The target is a zinc-finger domain-containing protein from a Pseudonocardiaceae bacterium, possibly just one domain of it. Its site combines a largely hydrophobic helix face with a neighboring loop and strands that present arginines and a tryptophan.

Target sequence: MILWQLNDSSRHGYDAPAPIIGDQVRALCGVSLVITREGLTEDAWEGRPPLCVDCATAYVERHAMATQP

Starting nanobody (VHH): QVQLQESGGGLVQAGGSLRLSCAASGSIDGIDVEGWYRQAPGKEREFVAGIISDGKLLYADSVKGRFTISRDNDTVYLQMNSLKPEDTAVYYCAALPFGDSGEFGAQFYWGQGTQVTVSS

A model of the two together, with the target as the first chain:
């Protein structure tokens, strides 16, 4: 599933089963990032940090049939 | 909660133009992308165009240069020019929250769809 991590003030998407603190993952845009607790909290997400455009593009094209409950 | 209502679909000859509208009502808090998907008979739904909350625009390669997405207040428009028979589909307005994937269900909001038919 696609999970989102704050990295360098932008939200980046990556494909993983769960967020594991300390893991290094590759974002949909191709950058490497480390999963941090700070980047996963609701406080860090206050104000809706900007999306990485390349991650957003990959996500919308990959998930045309968005998750339904 | 967001409710979406599409309008502007119809029948048009190849090379023609249509303008779709999507009126949003309710709260758009947490919505990261507003835009359009389409689904042709027997095919999977595909992304067409979107507007990120910071104003940046996204287009599928198949529509770049022909379609233009824009927003005026709480209405999102899709201007479709140089239409081709391959553009025939039901077009869906969508409001997409990204972010807390899976925790509260990043629920996508969909309109009911508007039919666009491009005759050759």
């Amino acid at each position: 599933m696609i999970l989102w991590q704050l990295n360098d003030s932008s939200r980046h998407g990556y494909d993983a089963p769960a967020p594991i603190i300390g893991d290094q993952v590759r974002a949909l845009c191709g950058v490497s990032l480390v999963i941090t607790r700070e980047g996963l909290t609701e406080d860090a997400w206050e104000g809706r940090p900007p999306l990485c455009v390349d991650c957003a593009t990959a996500y919308v094209e990959r998930h045309a049939m968005a998750t339904q409950p | 909660q967001v409710q979406l209502q599409e309008s502007g679909g119809g029948l048009v000859q190849a090379g023609g133009s249509l303008r779709l509208s999507c009126a949003a009502s309710g709260s758009i808090d947490g919505i990261d992308v507003e835009g359009w998907y389409r689904q042709a008979p027997g095919k999977e739904r595909e992304f067409v165009a979107g507007i990120i909350s910071d104003g940046k625009l996204l287009y599928a390669d198949s529509v770049k240069g022909r379609f233009t997405i824009s927003r005026d207040n709480d209405t999102v428009y899709l201007q479709m020019n140089s239409l081709k028979p391959e553009d025939t589909a039901v077009y869906y307005c969508a409001a997409l929250p990204f972010g807390d994937s899976g925790e509260f269900g990043a629920q996508f909001y969909w309109g009911q769809g508007t039919q666009v038919t491009v005759s050759s």

Numbering runs sequentially along each chain, not by an antibody scheme. All structures and outcomes here are computed predictions, not laboratory measurements.

Initially, the binder's CDR1 faces target R11 and R48, while CDR2, CDR3 and framework residues cover the helix from V53 to M65. Each variant is made from the parent sequence, the best design so far, and mutated positions always belong to the binder.

The first variant changes F to V at position 104, a CDR3 residue that grazes target E42. Predicted binding is unchanged. The valine rests against target M1, apparently exchanging one peripheral contact for another.

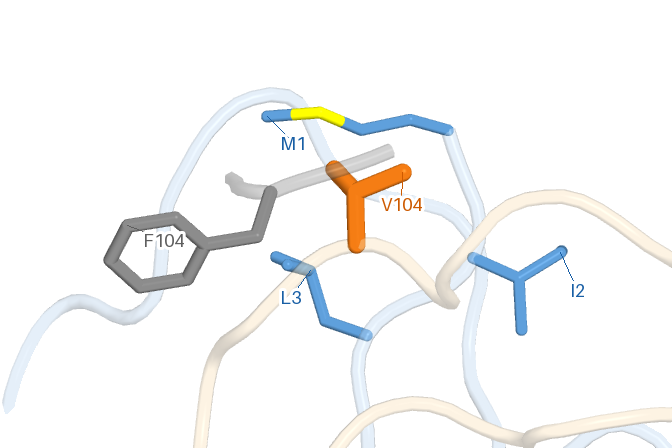
F to V at position 104 near target M1, I2 and L3, with the old binder overlaid on the new pose (old side chain gray, new orange, target blue). Each close-up shows one of several predicted models, with close polar atoms joined by dashes; some don't hold up in repeat predictions, and the text doesn't count them.

Also in CDR3, binder F108 lies against target Y59. F to I at position 108 is predicted to be neutral. The isoleucine meets target H63 instead, and binder F104 reaches target M1 and L3, perhaps an even trade.

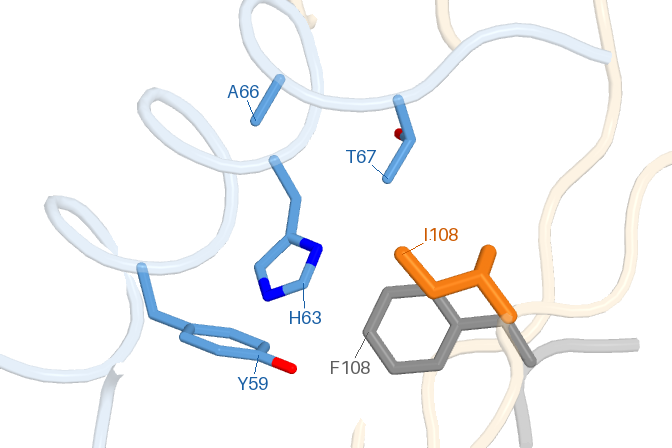
F to I at position 108, with target Y59 and H63.

L to N at position 96 puts an amide where a CDR3 leucine brushes target V60. The variant scores level with the parent sequence. A new hydrogen bond to target Y59 may be offset by binder F98 leaving target A56.

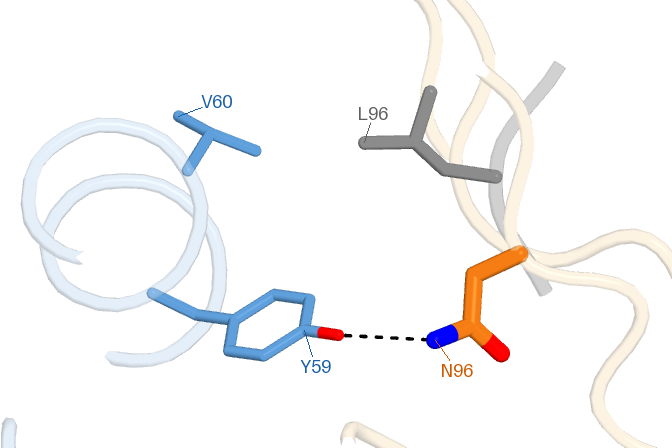
L to N at position 96, with target Y59 and V60.

D to E at position 32 lengthens a CDR1 acid that forms salt bridges with target R11 and R48 and touches L51. Predicted binding holds steady. Glutamate loses L51 but keeps the bridges, suggesting that charge matters more than exact length.

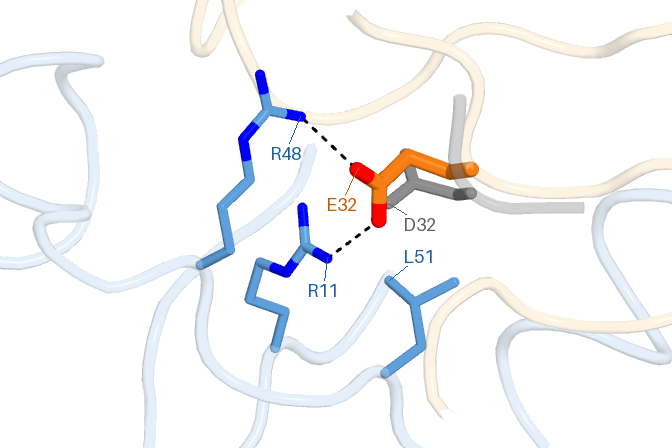
D to E at position 32, with target R11, R48 and L51.

F to W at position 108 enlarges the ring lying on target Y59. This variant comes out ahead in the prediction and becomes the parent sequence. Tryptophan contacts target Y59 and H63 and adds hydrogen bonds to them, which phenylalanine and isoleucine side chains cannot make. That may explain the gain, although the pose also shifts: binder F98 moves from target W4 and L51 to R11 and W45, and binder D32 loses its bridge to target R48.

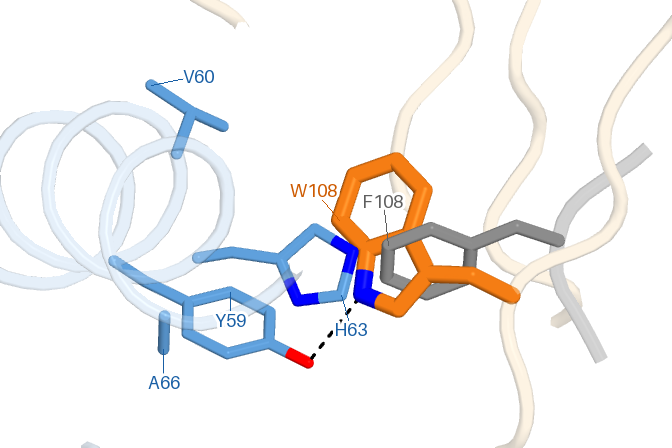
F to W at position 108, with target Y59 and H63.

The next variant combines D to Y at position 32 with W to N at position 108, replacing the acid paired with target R11 and the ring against target Y59 and H63. It is a poorer predicted binder. No reliable pose emerges, and while the lost charge is a plausible cause, neither mutation can be blamed alone.

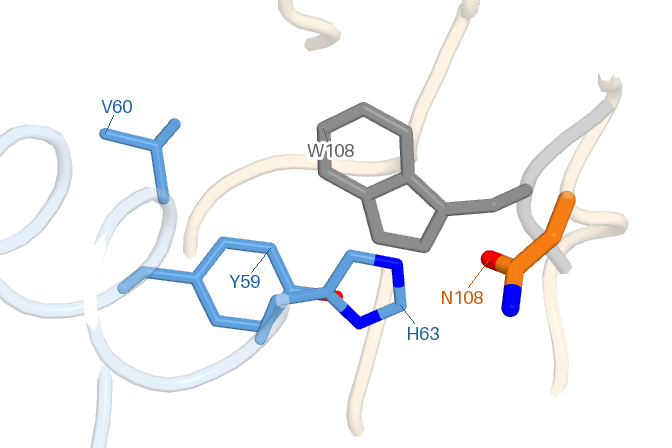
W to N at position 108, overlaid on the earlier pose, with target Y59, V60 and H63.

In CDR2, K to Y at position 56 replaces a lysine leaning on target V53. The mutation is predicted to be neutral. Tyrosine touches the same valine, so either side chain probably supplies enough nonpolar surface.

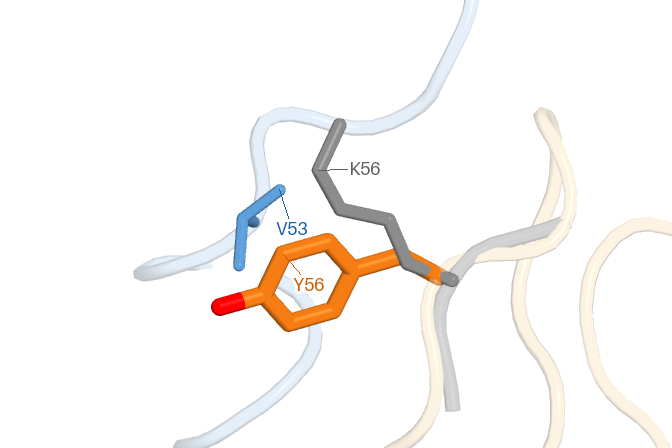
K to Y at position 56, with target V53.

G to V at position 30 adds a side chain where CDR1 skims target R48. Predicted binding stays about the same. Valine packs against that arginine, but binder D29 loses its backbone hydrogen bond to it, possibly canceling any gain.

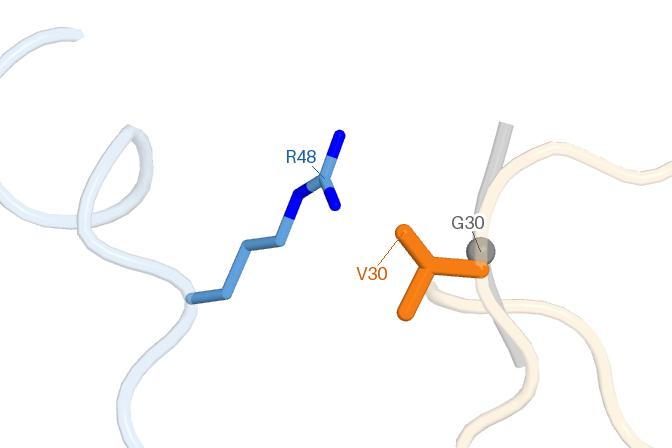
G to V at position 30, with target R48.

G to Y at position 102 adds a ring where CDR3 lightly touches target L3, W4, L40 and W45. The variant ties with the parent sequence. Tyrosine contacts target L3, P19 and L40, and its backbone hydrogen-bonds to that of W4. These contacts do not explain the lack of improvement.

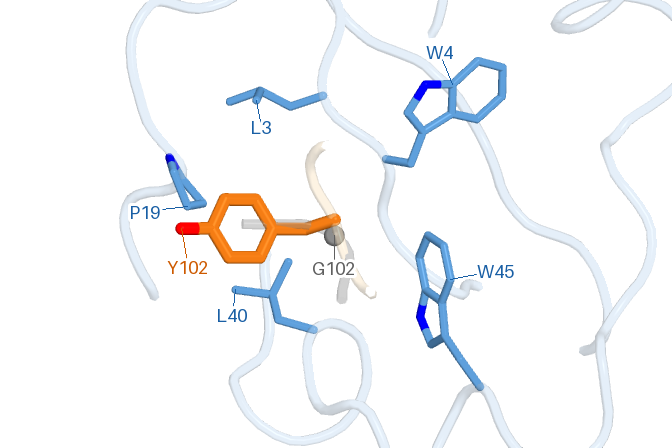
G to Y at position 102, with target L3, W4, P19 and L40.

D to W at position 32 replaces the acid that pairs with target R11 and touches L51. Predicted binding is greatly reduced, and the binder cannot be placed with confidence. Since glutamate is tolerated, the likely cause is lost charge, excess bulk or both.

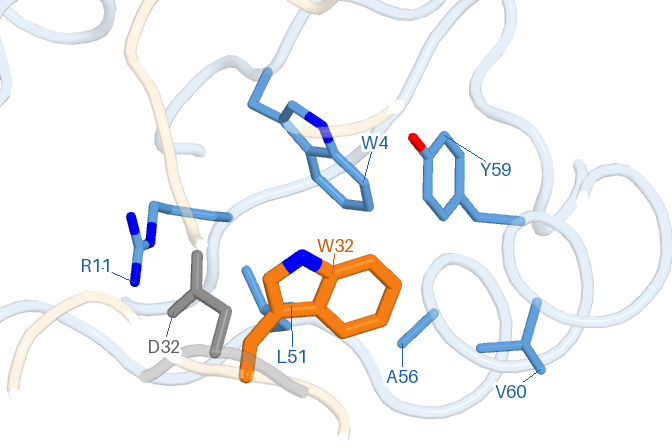
D to W at position 32, with target W4, R11, L51 and Y59.

S to R at position 101 alters a CDR3 serine in faint contact with target L40 and W45. The predicted effect is neutral. Arginine reaches target E42 without forming a salt bridge, which may be why its charge adds little.

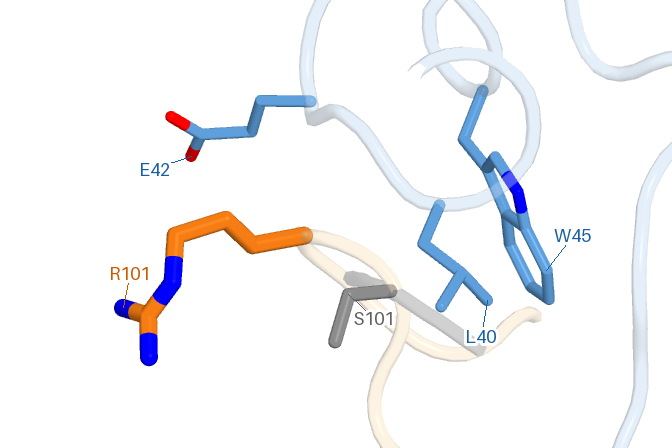
S to R at position 101, with target L40, E42 and W45.

S to G at position 101 instead removes the side chain near target L40 and W45. This variant scores alongside the parent sequence. Glycine keeps the same glancing contacts, suggesting that the serine hydroxyl contributes little.

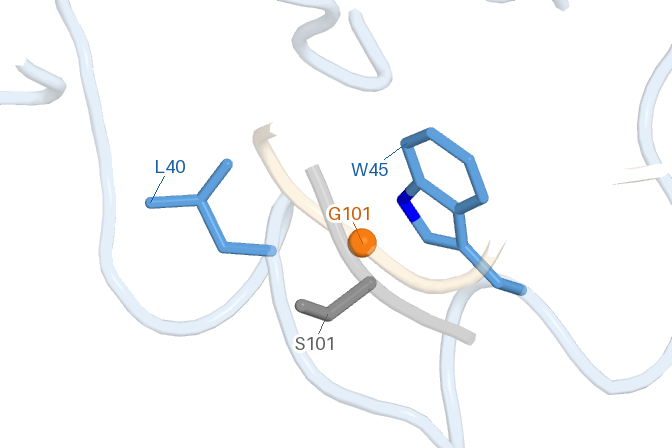
S to G at position 101, with target L40 and W45.

L to W at position 96 enlarges a residue that now rests on target Y59. Predicted binding is unchanged. Tryptophan also reaches target W4 and L51, but binder D32 loses that leucine, so packing may simply be redistributed.

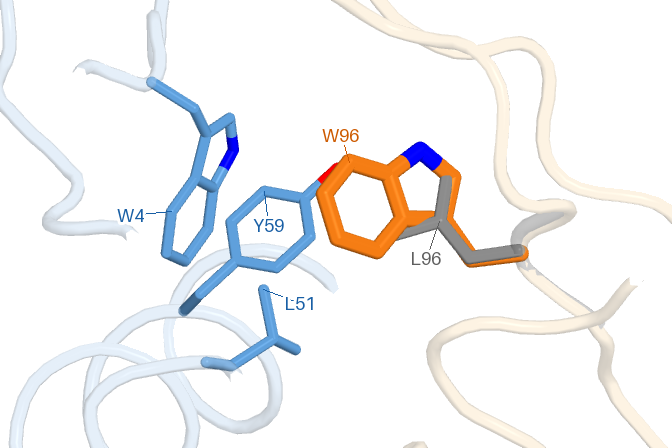
L to W at position 96, with target W4, L51 and Y59.

W to T at position 108 removes the ring that packs and hydrogen-bonds with target Y59 and H63. The variant comes out even in the prediction. Threonine keeps both kinds of contact with H63, and a shifted pose restores the bridge from binder D32 to target R48. Together these may compensate for the ring, though the parent sequence retains tryptophan.

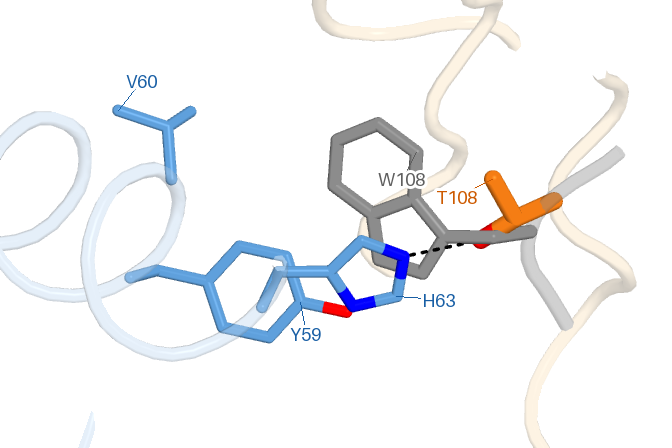
W to T at position 108, with target Y59, V60 and H63.

I to L at position 52 moves the branch point of a CDR2 side chain lying on target V53 and A56. The mutation is predicted to be beneficial and is carried forward. Leucine has the same partners, and binder W108 even loses its hydrogen bond to target H63. The contacts do not explain the gain, though leucine's shape may suit the helix better.

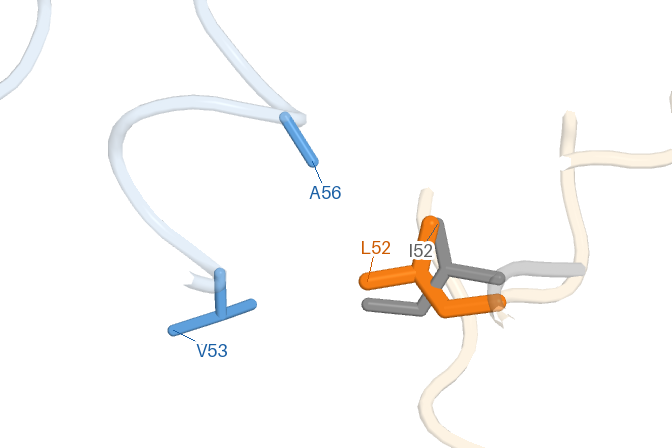
I to L at position 52, with target V53 and A56.

F to H at position 104 introduces a more polar ring where phenylalanine now brushes target L3. Predicted binding remains similar. Histidine also only grazes L3, so neither ring seems to contribute much in this pose.

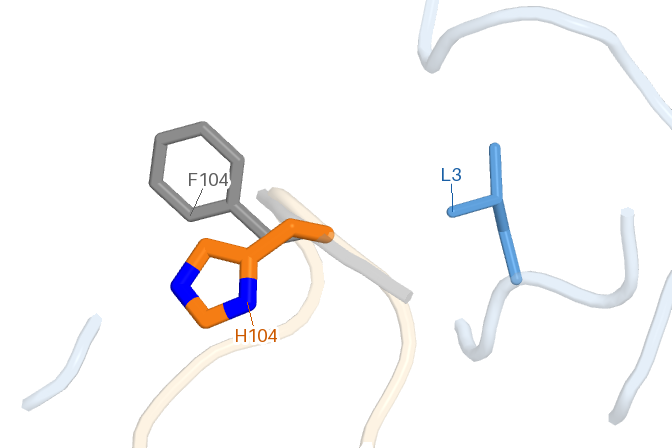
F to H at position 104, with target L3.

Another variant pairs L to I at position 96 with S to P at position 101. The leucine sits against target Y59, while the serine skims target L40, T41, E42 and W45. The result is a better predicted binder, and both mutations enter the parent sequence. Isoleucine makes no consistent contact, but proline settles against target T41, E42 and W45, and binder F104 now engages target W4 and L51. Proline restricts the backbone and may favor a better-fitting CDR3, though the effects of the two mutations cannot be separated.

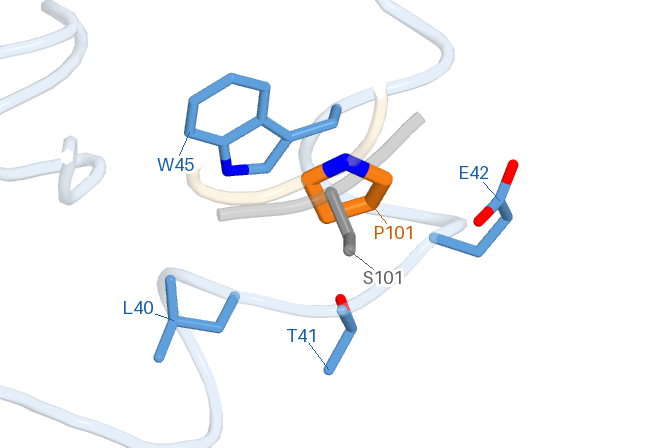
S to P at position 101, with target L40, T41, E42 and W45.

F to I at position 104 comes together with W to F at position 108. Binder F104 now lies against target W4, L51 and Y59, with a backbone hydrogen bond to Y59, and binder W108 touches target T67. The variant scores far below the parent sequence. Isoleucine contacts target M1 instead, the new phenylalanine meets target Y59 and H63, and binder G105 loses its backbone hydrogen bond to Y59. Position 104, tolerant earlier, may need its ring in the rearranged loop, but the other mutation could also contribute.

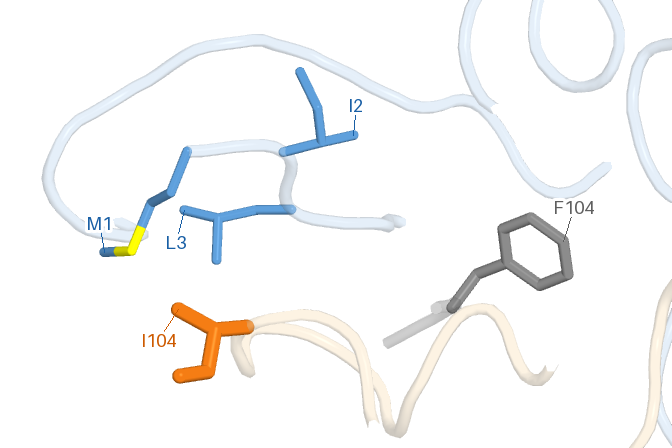
F to I at position 104, with target M1, I2 and L3 and the old binder overlaid on the new pose.

G to S at position 30 is combined with G to D at position 102. The first glycine grazes target R48, and the second pairs its backbone with that of target W4. The combination is predicted to be strongly deleterious. Serine hydrogen-bonds to R48, but the pose shifts: aspartate leaves W4 for the fringe of target Y59 and H63, and binder P101 loses target T41 and E42. Tyrosine keeps the backbone pairing in an earlier parent sequence, so aspartate's charge or a less forgiving loop may be responsible, though the serine cannot be ruled out.

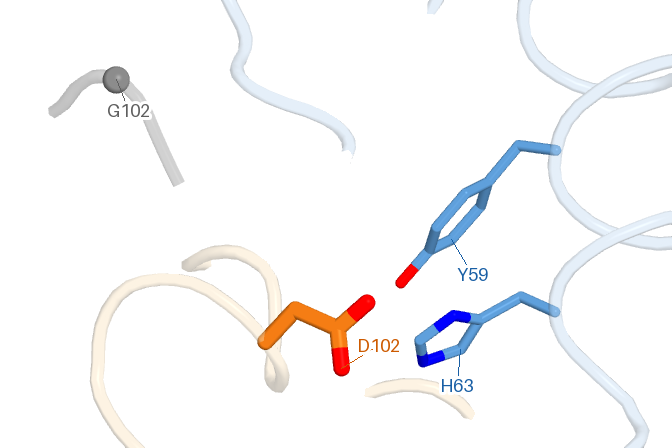
G to D at position 102, with target Y59 and H63 and the old binder overlaid on the new pose.

The best design carries I to L at position 52, L to I at position 96, S to P at position 101 and F to W at position 108. It is a far better predicted binder than the start, with a confidently modelled interface.

Final sequence: QVQLQESGGGLVQAGGSLRLSCAASGSIDGIDVEGWYRQAPGKEREFVAGILSDGKLLYADSVKGRFTISRDNDTVYLQMNSLKPEDTAVYYCAAIPFGDPGEFGAQWYWGQGTQVTVSS

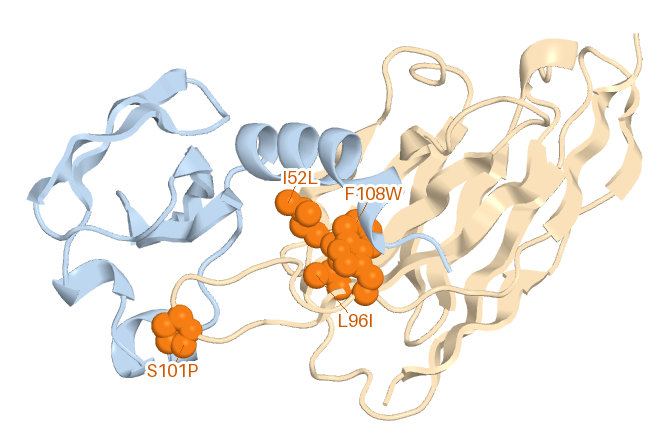
The final complex, with the target pale blue, the binder pale orange and the mutated side chains as orange spheres.

Against this target, the predictions favor an acid at binder position 32 facing target R11, and leucine at position 52 against target L51, V53 and A56. Framework aromatics Y37 and F47 cover the target helix around V60. At position 108, tryptophan is preferred to phenylalanine, though threonine, which can also hydrogen-bond, does about as well where tested.

Elsewhere in CDR3, they favor I96 together with P101, a combination that puts the proline against target T41, E42 and W45, the G102 backbone beside target W4, and the F104 ring on target W4, L51 and Y59. They argue against a bulky aromatic at position 32 and against mutations that disturb this loop arrangement, while extra contacts alone often bring no predicted gain.